The target was trafficking protein particle complex subunit 2-like protein from Panagrolaimidae. Its site centred on a helical surface mixing acidic and hydrophobic side chains, bordered by loop and strand residues.

Target sequence: MLLCISILAADQPPLYFRCIPCDASRENDLRLFVYSSLDVFDEKATSSRPDQELFLGSLFLNNKFKSYGYLTNTQIKFLAVIDATNPTLKEQDLRALFKKVHQGYSAAICNPFYELGTPIQSRALNALVDNRVD

Starting antibody Fv: VH: EVQLVQSGAEVKKPGSSVKVSCKASGGTFSKSEFSWVRQAPGQGLEWMGGIIISTGTANYAQKFQGRVTITADESTSTAYMELSSLRSEDTAVYYCARAPTSYSTNLDSWGQGTLVTVSS VL: NFMLTQPHSVSESPGKTVTISCTRSSGDIELYLMYWYQQRPGSAPTTVIYRNNLRPSGVPDRFSGSIDSSSNSASLTISGLKTEDEADYYCQSYDYFEYIWVFGGGTKLTVL

This is the structural model for those sequences.
Amino acid sequence: MLLCISILAADQPPLYFRCIPCDASRENDLRLFVYSSLDVFDEKATSSRPDQELFLGSLFLNNKFKSYGYLTNTQIKFLAVIDATNPTLKEQDLRALFKKVHQGYSAAICNPFYELGTPIQSRALNALVDNRVD
Amino acid sequence: EVQLVQSGAEVKKPGSSVKVSCKASGGTFSKSEFSWVRQAPGQGLEWMGGIIISTGTANYAQKFQGRVTITADESTSTAYMELSSLRSEDTAVYYCARAPTSYSTNLDSWGQGTLVTVSS
Amino acid sequence: NFMLTQPHSVSESPGKTVTISCTRSSGDIELYLMYWYQQRPGSAPTTVIYRNNLRPSGVPDRFSGSIDSSSNSASLTISGLKTEDEADYYCQSYDYFEYIWVFGGGTKLTVL
Repeated sequence: MLLCISILAADQPPLYFRCIPCDASRENDLRLFVYSSLDVFDEKATSSRPDQELFLGSLFLNNKFKSYGYLTNTQIKFLAVIDATNPTLKEQDLRALFKKVHQGYSAAICNPFYELGTPIQSRALNALVDNRVD
Repeated sequence: EVQLVQSGAEVKKPGSSVKVSCKASGGTFSKSEFSWVRQAPGQGLEWMGGIIISTGTANYAQKFQGRVTITADESTSTAYMELSSLRSEDTAVYYCARAPTSYSTNLDSWGQGTLVTVSS
Repeated sequence: NFMLTQPHSVSESPGKTVTISCTRSSGDIELYLMYWYQQRPGSAPTTVIYRNNLRPSGVPDRFSGSIDSSSNSASLTISGLKTEDEADYYCQSYDYFEYIWVFGGGTKLTVL
């Protein structure tokens, strides 16, 4: 079950963070887990991997959460966090999810009203993240 | 593969200042974060502050806020820590330590330490 | 805004196993990363465990790390103790809200 998606540029607060379902305490825990996953992200990003492979695989796992990473050629980091106690999503599903999220991201930043470097506010991206299981 | 070489030992009088240098070789200086950690005789490790090289942002432990200044010079790959208004309890070994990126929380390289003795 | 509490000292005989605890005062320990450093007398610290349970190259596999959510603590375990393991050991974590590095008080390991 997908718990959150985050999109980050280097050395900046997240451009996008959406959790499902979201309340203040769960959101804080997921934000902390994303930060811990970024430590592993940099190590995975510098390791050898196939050409054109943007998917980094799993990053970090604890008793509650598991994270997966995806790095664009423009150095934008995507993280997905799933429920580790009920792992219904396979790596194939996460690859497809990241590809869709990447497309939604590209559409959002190409919007002429979007100001670069600010948080992304996109109803289309939100709907994509909210409906990924259904 | 990353080496951190610190400046030599110093003896200081109370009320003075000390500036310790930490020269990095190997690795990528511009992407790293450098921390300063001190150890008084017979005591544990105490984090003083650090600097993210890419942004120039320094953060300080509350205990040292106002007395410590941490800077870096990218052209020489050198980080600096200056501690002012020295007291006898500031007698310690001062270490620099490196995190390889601004997101890493691993201190993977440590300098040899610089003994600062504050005597009246 | 958390502290890491370690026992002041532990001792054990060569060949035995010792466990050094590190208890986090607040926040769920499984959401953070724990690091362990060894410091021999007169030397700078060196990493023996990173990211909770991983060993850097050159660290023997008799060193292991673990997290226990129920006690909100981390543990460094050293099996097959050798006299060369006699050192001070520190746990460390990071405060993502205050941007500060937090060390435990340190544990002196004596190998008798």

Binder residues are marked HC (heavy chain) or LC (light chain), and all others belong to the target. Numbering runs sequentially along each chain. All structures and binding effects here were computed, and would need experiments to confirm them. Each variant was made from, and compared with, the best design so far, called the incumbent.

## Variant 1: LC 28

Mutating D to E at LC position 28 was predicted to weaken binding greatly. The aspartate, in CDR-L1, had formed a salt bridge with target K64. Glutamate kept the charge, but the variant could not be placed reliably on the target. Its extra methylene may have disturbed the bridge or the loop's shape.

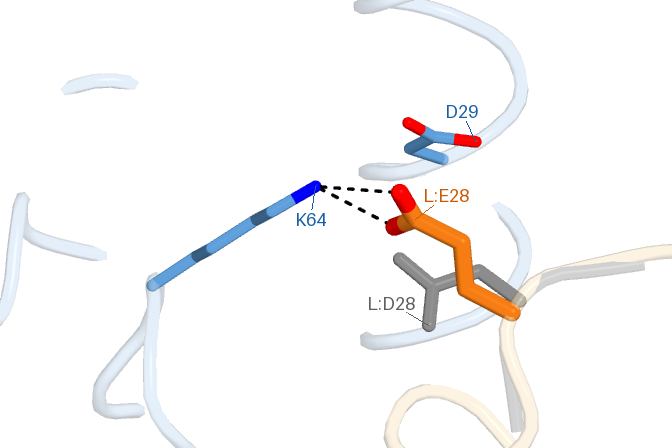
D to E at LC position 28, with the old side chain gray, the new one orange, and target D29 and K64 blue. Dashes in these pictures mark polar contacts in a single prediction; the discussion ignores those that don't recur across predictions.

## Variant 2: LC 30

With E to H at LC position 30, predicted affinity fell sharply. This CDR-L1 glutamate had rested against target loop residues N62 and N63 and hydrogen-bonded to both. No dependable binding mode emerged with histidine, whose shorter, stiffer side chain perhaps could not sustain that network.

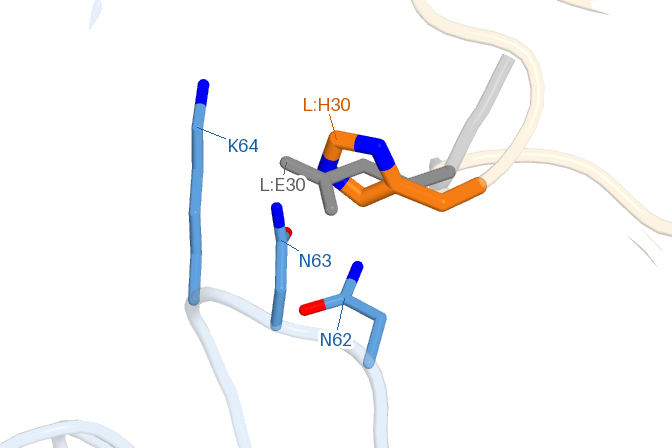
E to H at LC position 30, beside target N62, N63 and K64.

## Variant 3: HC 103

When Y to N was introduced at HC position 103, the antibody was predicted to bind better. The CDR-H3 tyrosine had touched target L38 and hydrogen-bonded to the D11 backbone. Asparagine gave up that bond, kept L38, and added packing and a hydrogen bond with D42, while LC R51 settled against target D39. A compact donor apparently suited this acidic patch, and the variant became the incumbent.

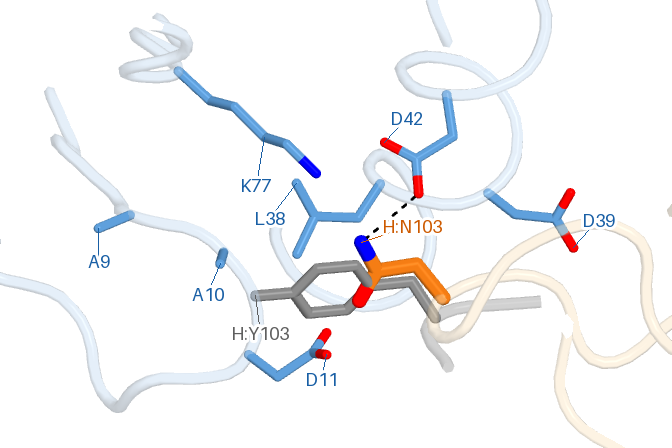
Y to N at HC position 103, with target residues including D11, L38, D39 and D42.

## Variant 4: HC 103

Put simply, N to H at HC position 103 tightened the modelled grip. Histidine preserved the contacts with target L38 and D42 and added a hydrogen bond to K77. Imidazole can both donate and accept hydrogen bonds, which plausibly let it serve an acid and a base together. Histidine was carried forward.

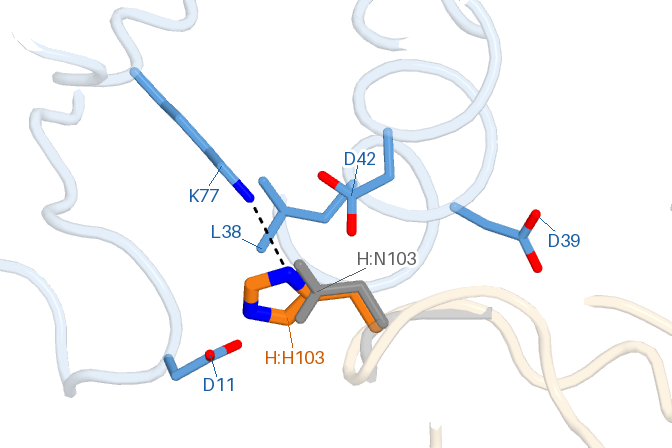
N to H at HC position 103, near target L38, D42 and K77.

## Variant 5: HC 102

The estimate for S to D at HC position 102 was much weaker binding. The CDR-H3 serine had hydrogen-bonded to target D11. The mutant complex was too uncertain to interpret, but repulsion between neighbouring carboxylates was a likely cause.

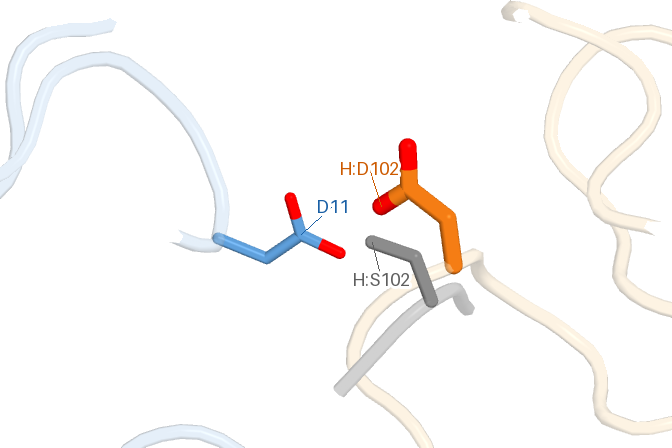
S to D at HC position 102, beside target D11.

## Variant 6: HC 102

For S to G at HC position 102, computed affinity went down. Without the hydroxyl, the hydrogen bond to target D11 gave way to a marginal contact. HC H103 gained a bond to the target A10 backbone, but LC R51 lost a salt bridge with D39. Smallness alone seemed insufficient here, and serine stayed.

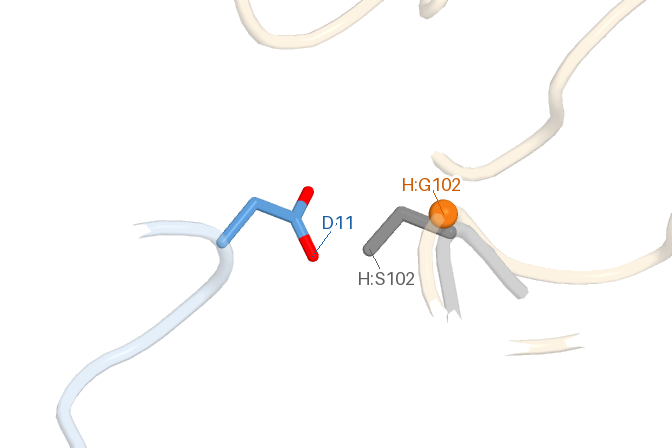
S to G at HC position 102, beside target D11.

## Variant 7: HC 103

Given H to V at HC position 103, the antibody was expected to bind far worse. No trustworthy complex was obtained. Valine's side chain could not make histidine's hydrogen bonds to target D42 and K77, and a hydrophobic surface for L38 was presumably no substitute.

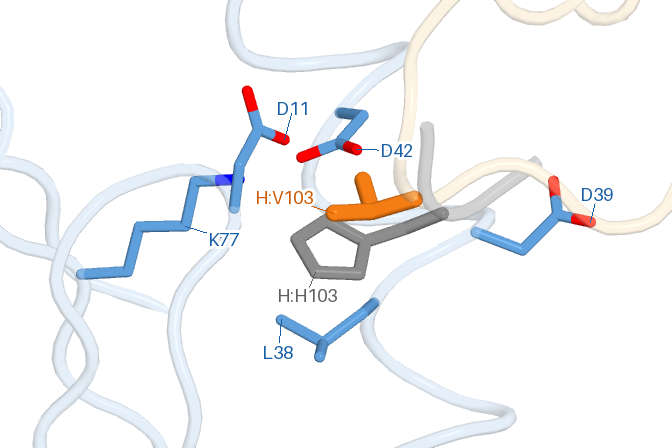
H to V at HC position 103, overlaid on the earlier design's pose, with target L38, D42 and K77.

## Variant 8: HC 104

In short, S to N at HC position 104 loosened the predicted hold. This CDR-H3 serine had only grazed target D39. Asparagine pressed against it, but neighbouring HC H103 lost its packing with D42, suggesting that the added bulk cost a more useful contact.

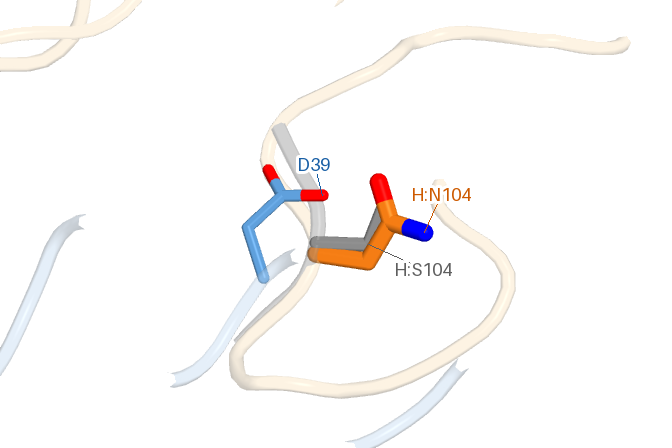
S to N at HC position 104, next to target D39.

## Variant 9: HC 55

Mutating T to N at HC position 55 was estimated to leave binding about the same. In CDR-H2, both residues merely brushed target D11, so there was probably little to gain or lose. The incumbent kept threonine.

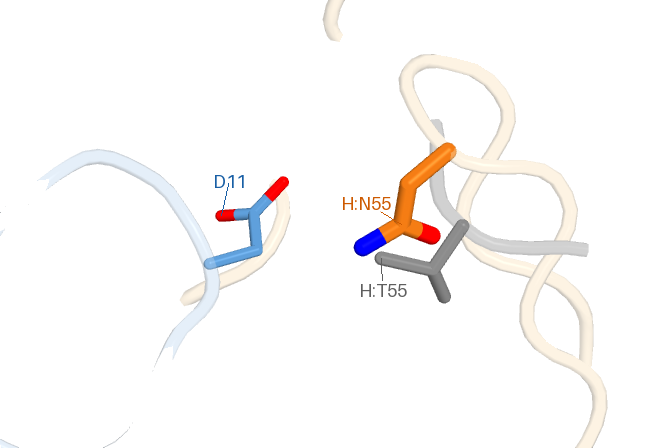
T to N at HC position 55, near target D11.

## Variant 10: LC 31

With L to K at LC position 31, modelled affinity dropped steeply. The CDR-L1 leucine had nestled among target D29, L32 and F65, its backbone hydrogen-bonded to S36. Lysine left the binding geometry unresolved. Although D29 offered an opposite charge, burying an ammonium group beside two hydrophobic residues was probably too costly.

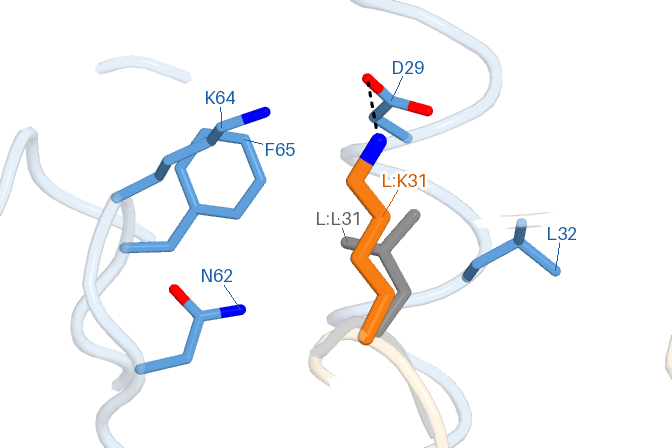
L to K at LC position 31, among target D29, L32, N62, K64 and F65.

## Variant 11: LC 32 and 33

When Y to W at LC position 32 was combined with L to V at LC position 33, predicted binding was far worse. Within CDR-L1, tryptophan met target L32 as tyrosine had. Valine retained leucine's contacts with S36 and F60 but no longer reached D39.

Elsewhere, LC Y96 lost a hydrogen bond to target S36. New bonds from HC S104 and LC R51 to D39, and packing of LC R51 against E43, apparently did not compensate. The loss could not be assigned to either mutation alone.

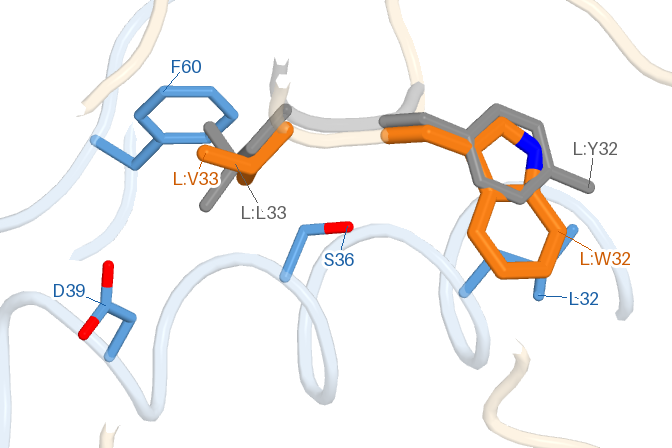
Y to W at LC position 32 and L to V at LC position 33, with target L32, S36, D39 and F60.

## Variant 12: HC 103 and LC 96

Put plainly, H to I at HC position 103 with Y to I at LC position 96 made the computed attachment much weaker. Histidine had hydrogen-bonded to target D42 and K77, while the CDR-L3 tyrosine had lain against target L32 and Y35 and bonded to S36. The new complex could not be modelled with confidence. Removing both polar groups may have mattered, but their effects were not separated.

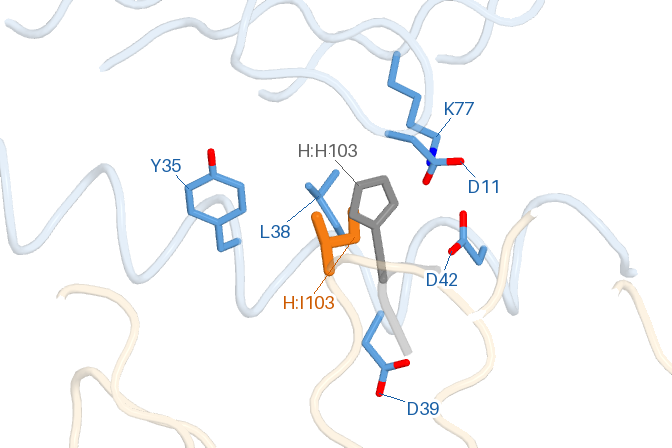
H to I at HC position 103, with target residues including Y35, L38, D42 and K77.

## Variant 13: HC 105

The prediction for T to K at HC position 105 was stronger binding. This CDR-H3 position hydrogen-bonded to target D39 through its backbone both before and after, and HC S102 gained packing against D11. No lysine salt bridge appeared, so the contacts explained little, though longer-range attraction to the acidic site was possible. The variant became the incumbent.

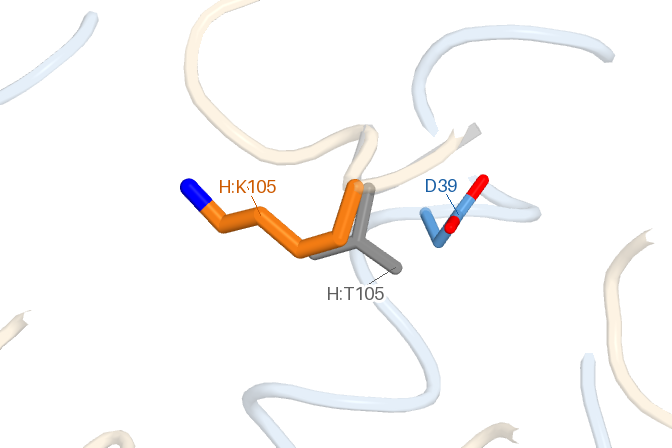
T to K at HC position 105, beside target D39.

## Variant 14: LC 35

For Y to F at LC position 35, predicted affinity stayed roughly flat. Removing the hydroxyl from this CDR-L1 residue erased its hydrogen bond to target D39 and left only a faint contact. The bond seemed dispensable, perhaps because D39 had other partners. Tyrosine was retained.

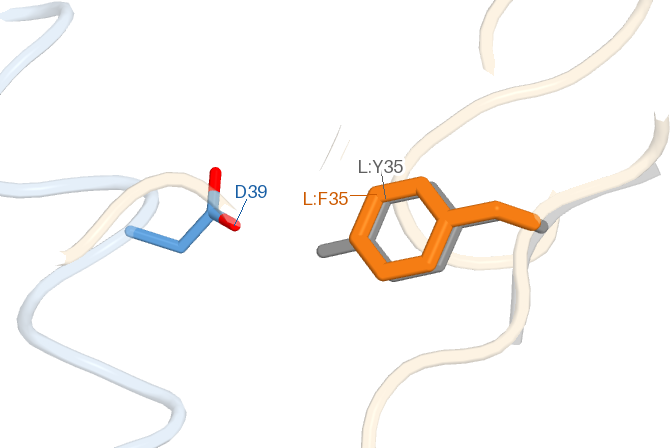
Y to F at LC position 35, near target D39.

## Variant 15: LC 33

Once L to Y was made at LC position 33, the antibody was expected to bind worse. Tyrosine kept leucine's contacts with target S36, D39 and F60 and also reached V40, while LC L31 picked up target F33. These gains did not explain the decline, though the larger ring may have crowded the interface. Leucine stayed.

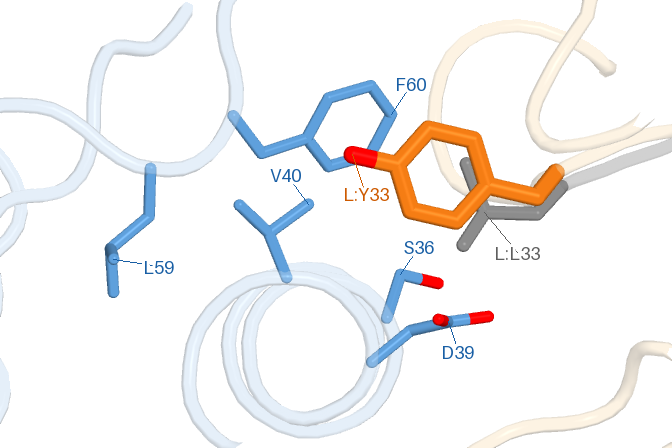
L to Y at LC position 33, with target S36, D39, V40, L59 and F60.

## Variant 16: HC 102 and LC 31

In brief, S to N at HC position 102 with L to H at LC position 31 greatly loosened the modelled grip. Asparagine kept the hydrogen bond to target D11 but lost the packing. Histidine retained contacts with D29, S36 and F65 and bonded to N62, but lost target L32. LC E30 gained packing and a salt bridge with K64. Trading close fit for polar contacts appeared unfavorable, although neither mutation was tested alone.

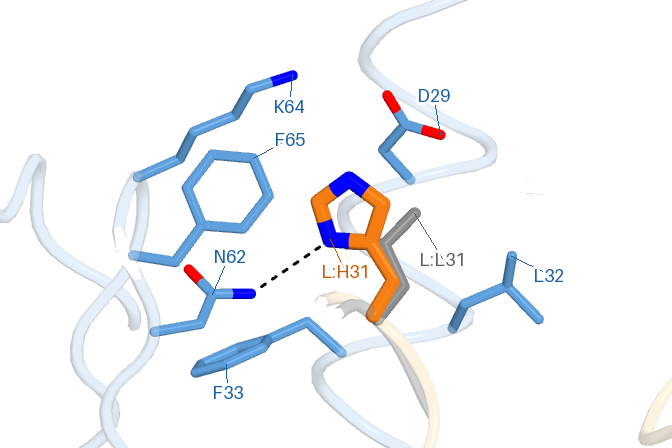
L to H at LC position 31, with target residues including D29, L32, N62 and F65.

## Variant 17: HC 103 and LC 99

Together, H to N at HC position 103 and Y to H at LC position 99 were predicted to strengthen binding, giving a new incumbent. Asparagine kept the contacts with target L38 and D42 but lost the K77 bond, and HC S102 lost its packing against D11. LC position 99, in CDR-L3, had no persistent target contact with either residue.

The contacts did not account for the gain. Asparagine had earlier trailed histidine, so an indirect effect of LC H99 or the presence of HC K105 may have contributed, but neither was isolated.

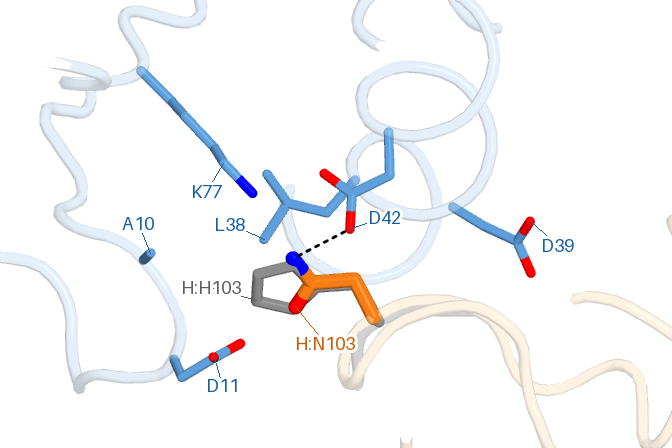
H to N at HC position 103, with target residues including D11, L38, D42 and K77.

## The resulting design

Variant 17 was the best overall, with a confidently modelled interface and far better predicted binding than the start. It carried Y to N at HC position 103, T to K at HC position 105, and Y to H at LC position 99.

Final sequence: VH: EVQLVQSGAEVKKPGSSVKVSCKASGGTFSKSEFSWVRQAPGQGLEWMGGIIISTGTANYAQKFQGRVTITADESTSTAYMELSSLRSEDTAVYYCARAPTSNSKNLDSWGQGTLVTVSS VL: NFMLTQPHSVSESPGKTVTISCTRSSGDIELYLMYWYQQRPGSAPTTVIYRNNLRPSGVPDRFSGSIDSSSNSASLTISGLKTEDEADYYCQSYDYFEHIWVFGGGTKLTVL

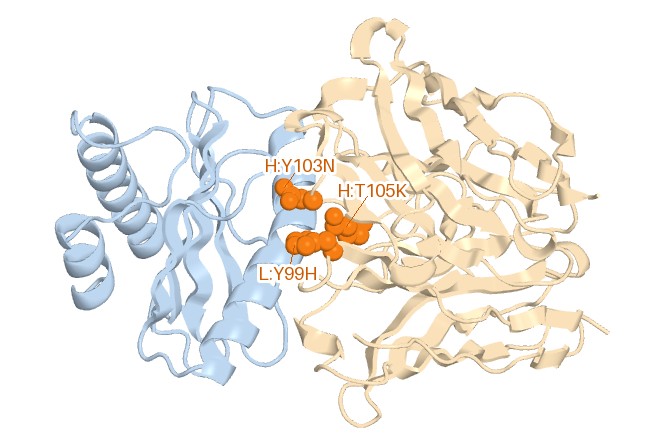
The whole final complex, with the target pale blue, the binder pale orange, and side chains that differ from the start as orange spheres.

## What the target favored

In CDR-L1, the predictions favored the original fit: aspartate at LC 28 for target K64, glutamate at LC 30 for N62 and N63, leucine at LC 31 against L32 and F65, and leucine at LC 33 against S36, D39 and F60. Aromatic LC Y32, LC Y96 and LC F97 gathered around target L32, while LC R51 paired with D39 and E43, although these were not probed individually.

In CDR-H3, the predictions favored polar partners for the target's acids: serine at HC 102 for D11, asparagine or histidine at HC 103 for D42, a small serine at HC 104, and lysine at HC 105 near D39. HC S54 and HC T101 supplied further hydrogen bonds to D11 and D42, respectively.

The modelled outcomes argued against an acid facing target D11, a branched hydrophobe at HC 103, a charge at LC 31, and extra bulk at LC 28, LC 33 or HC 104, even where it created new contacts.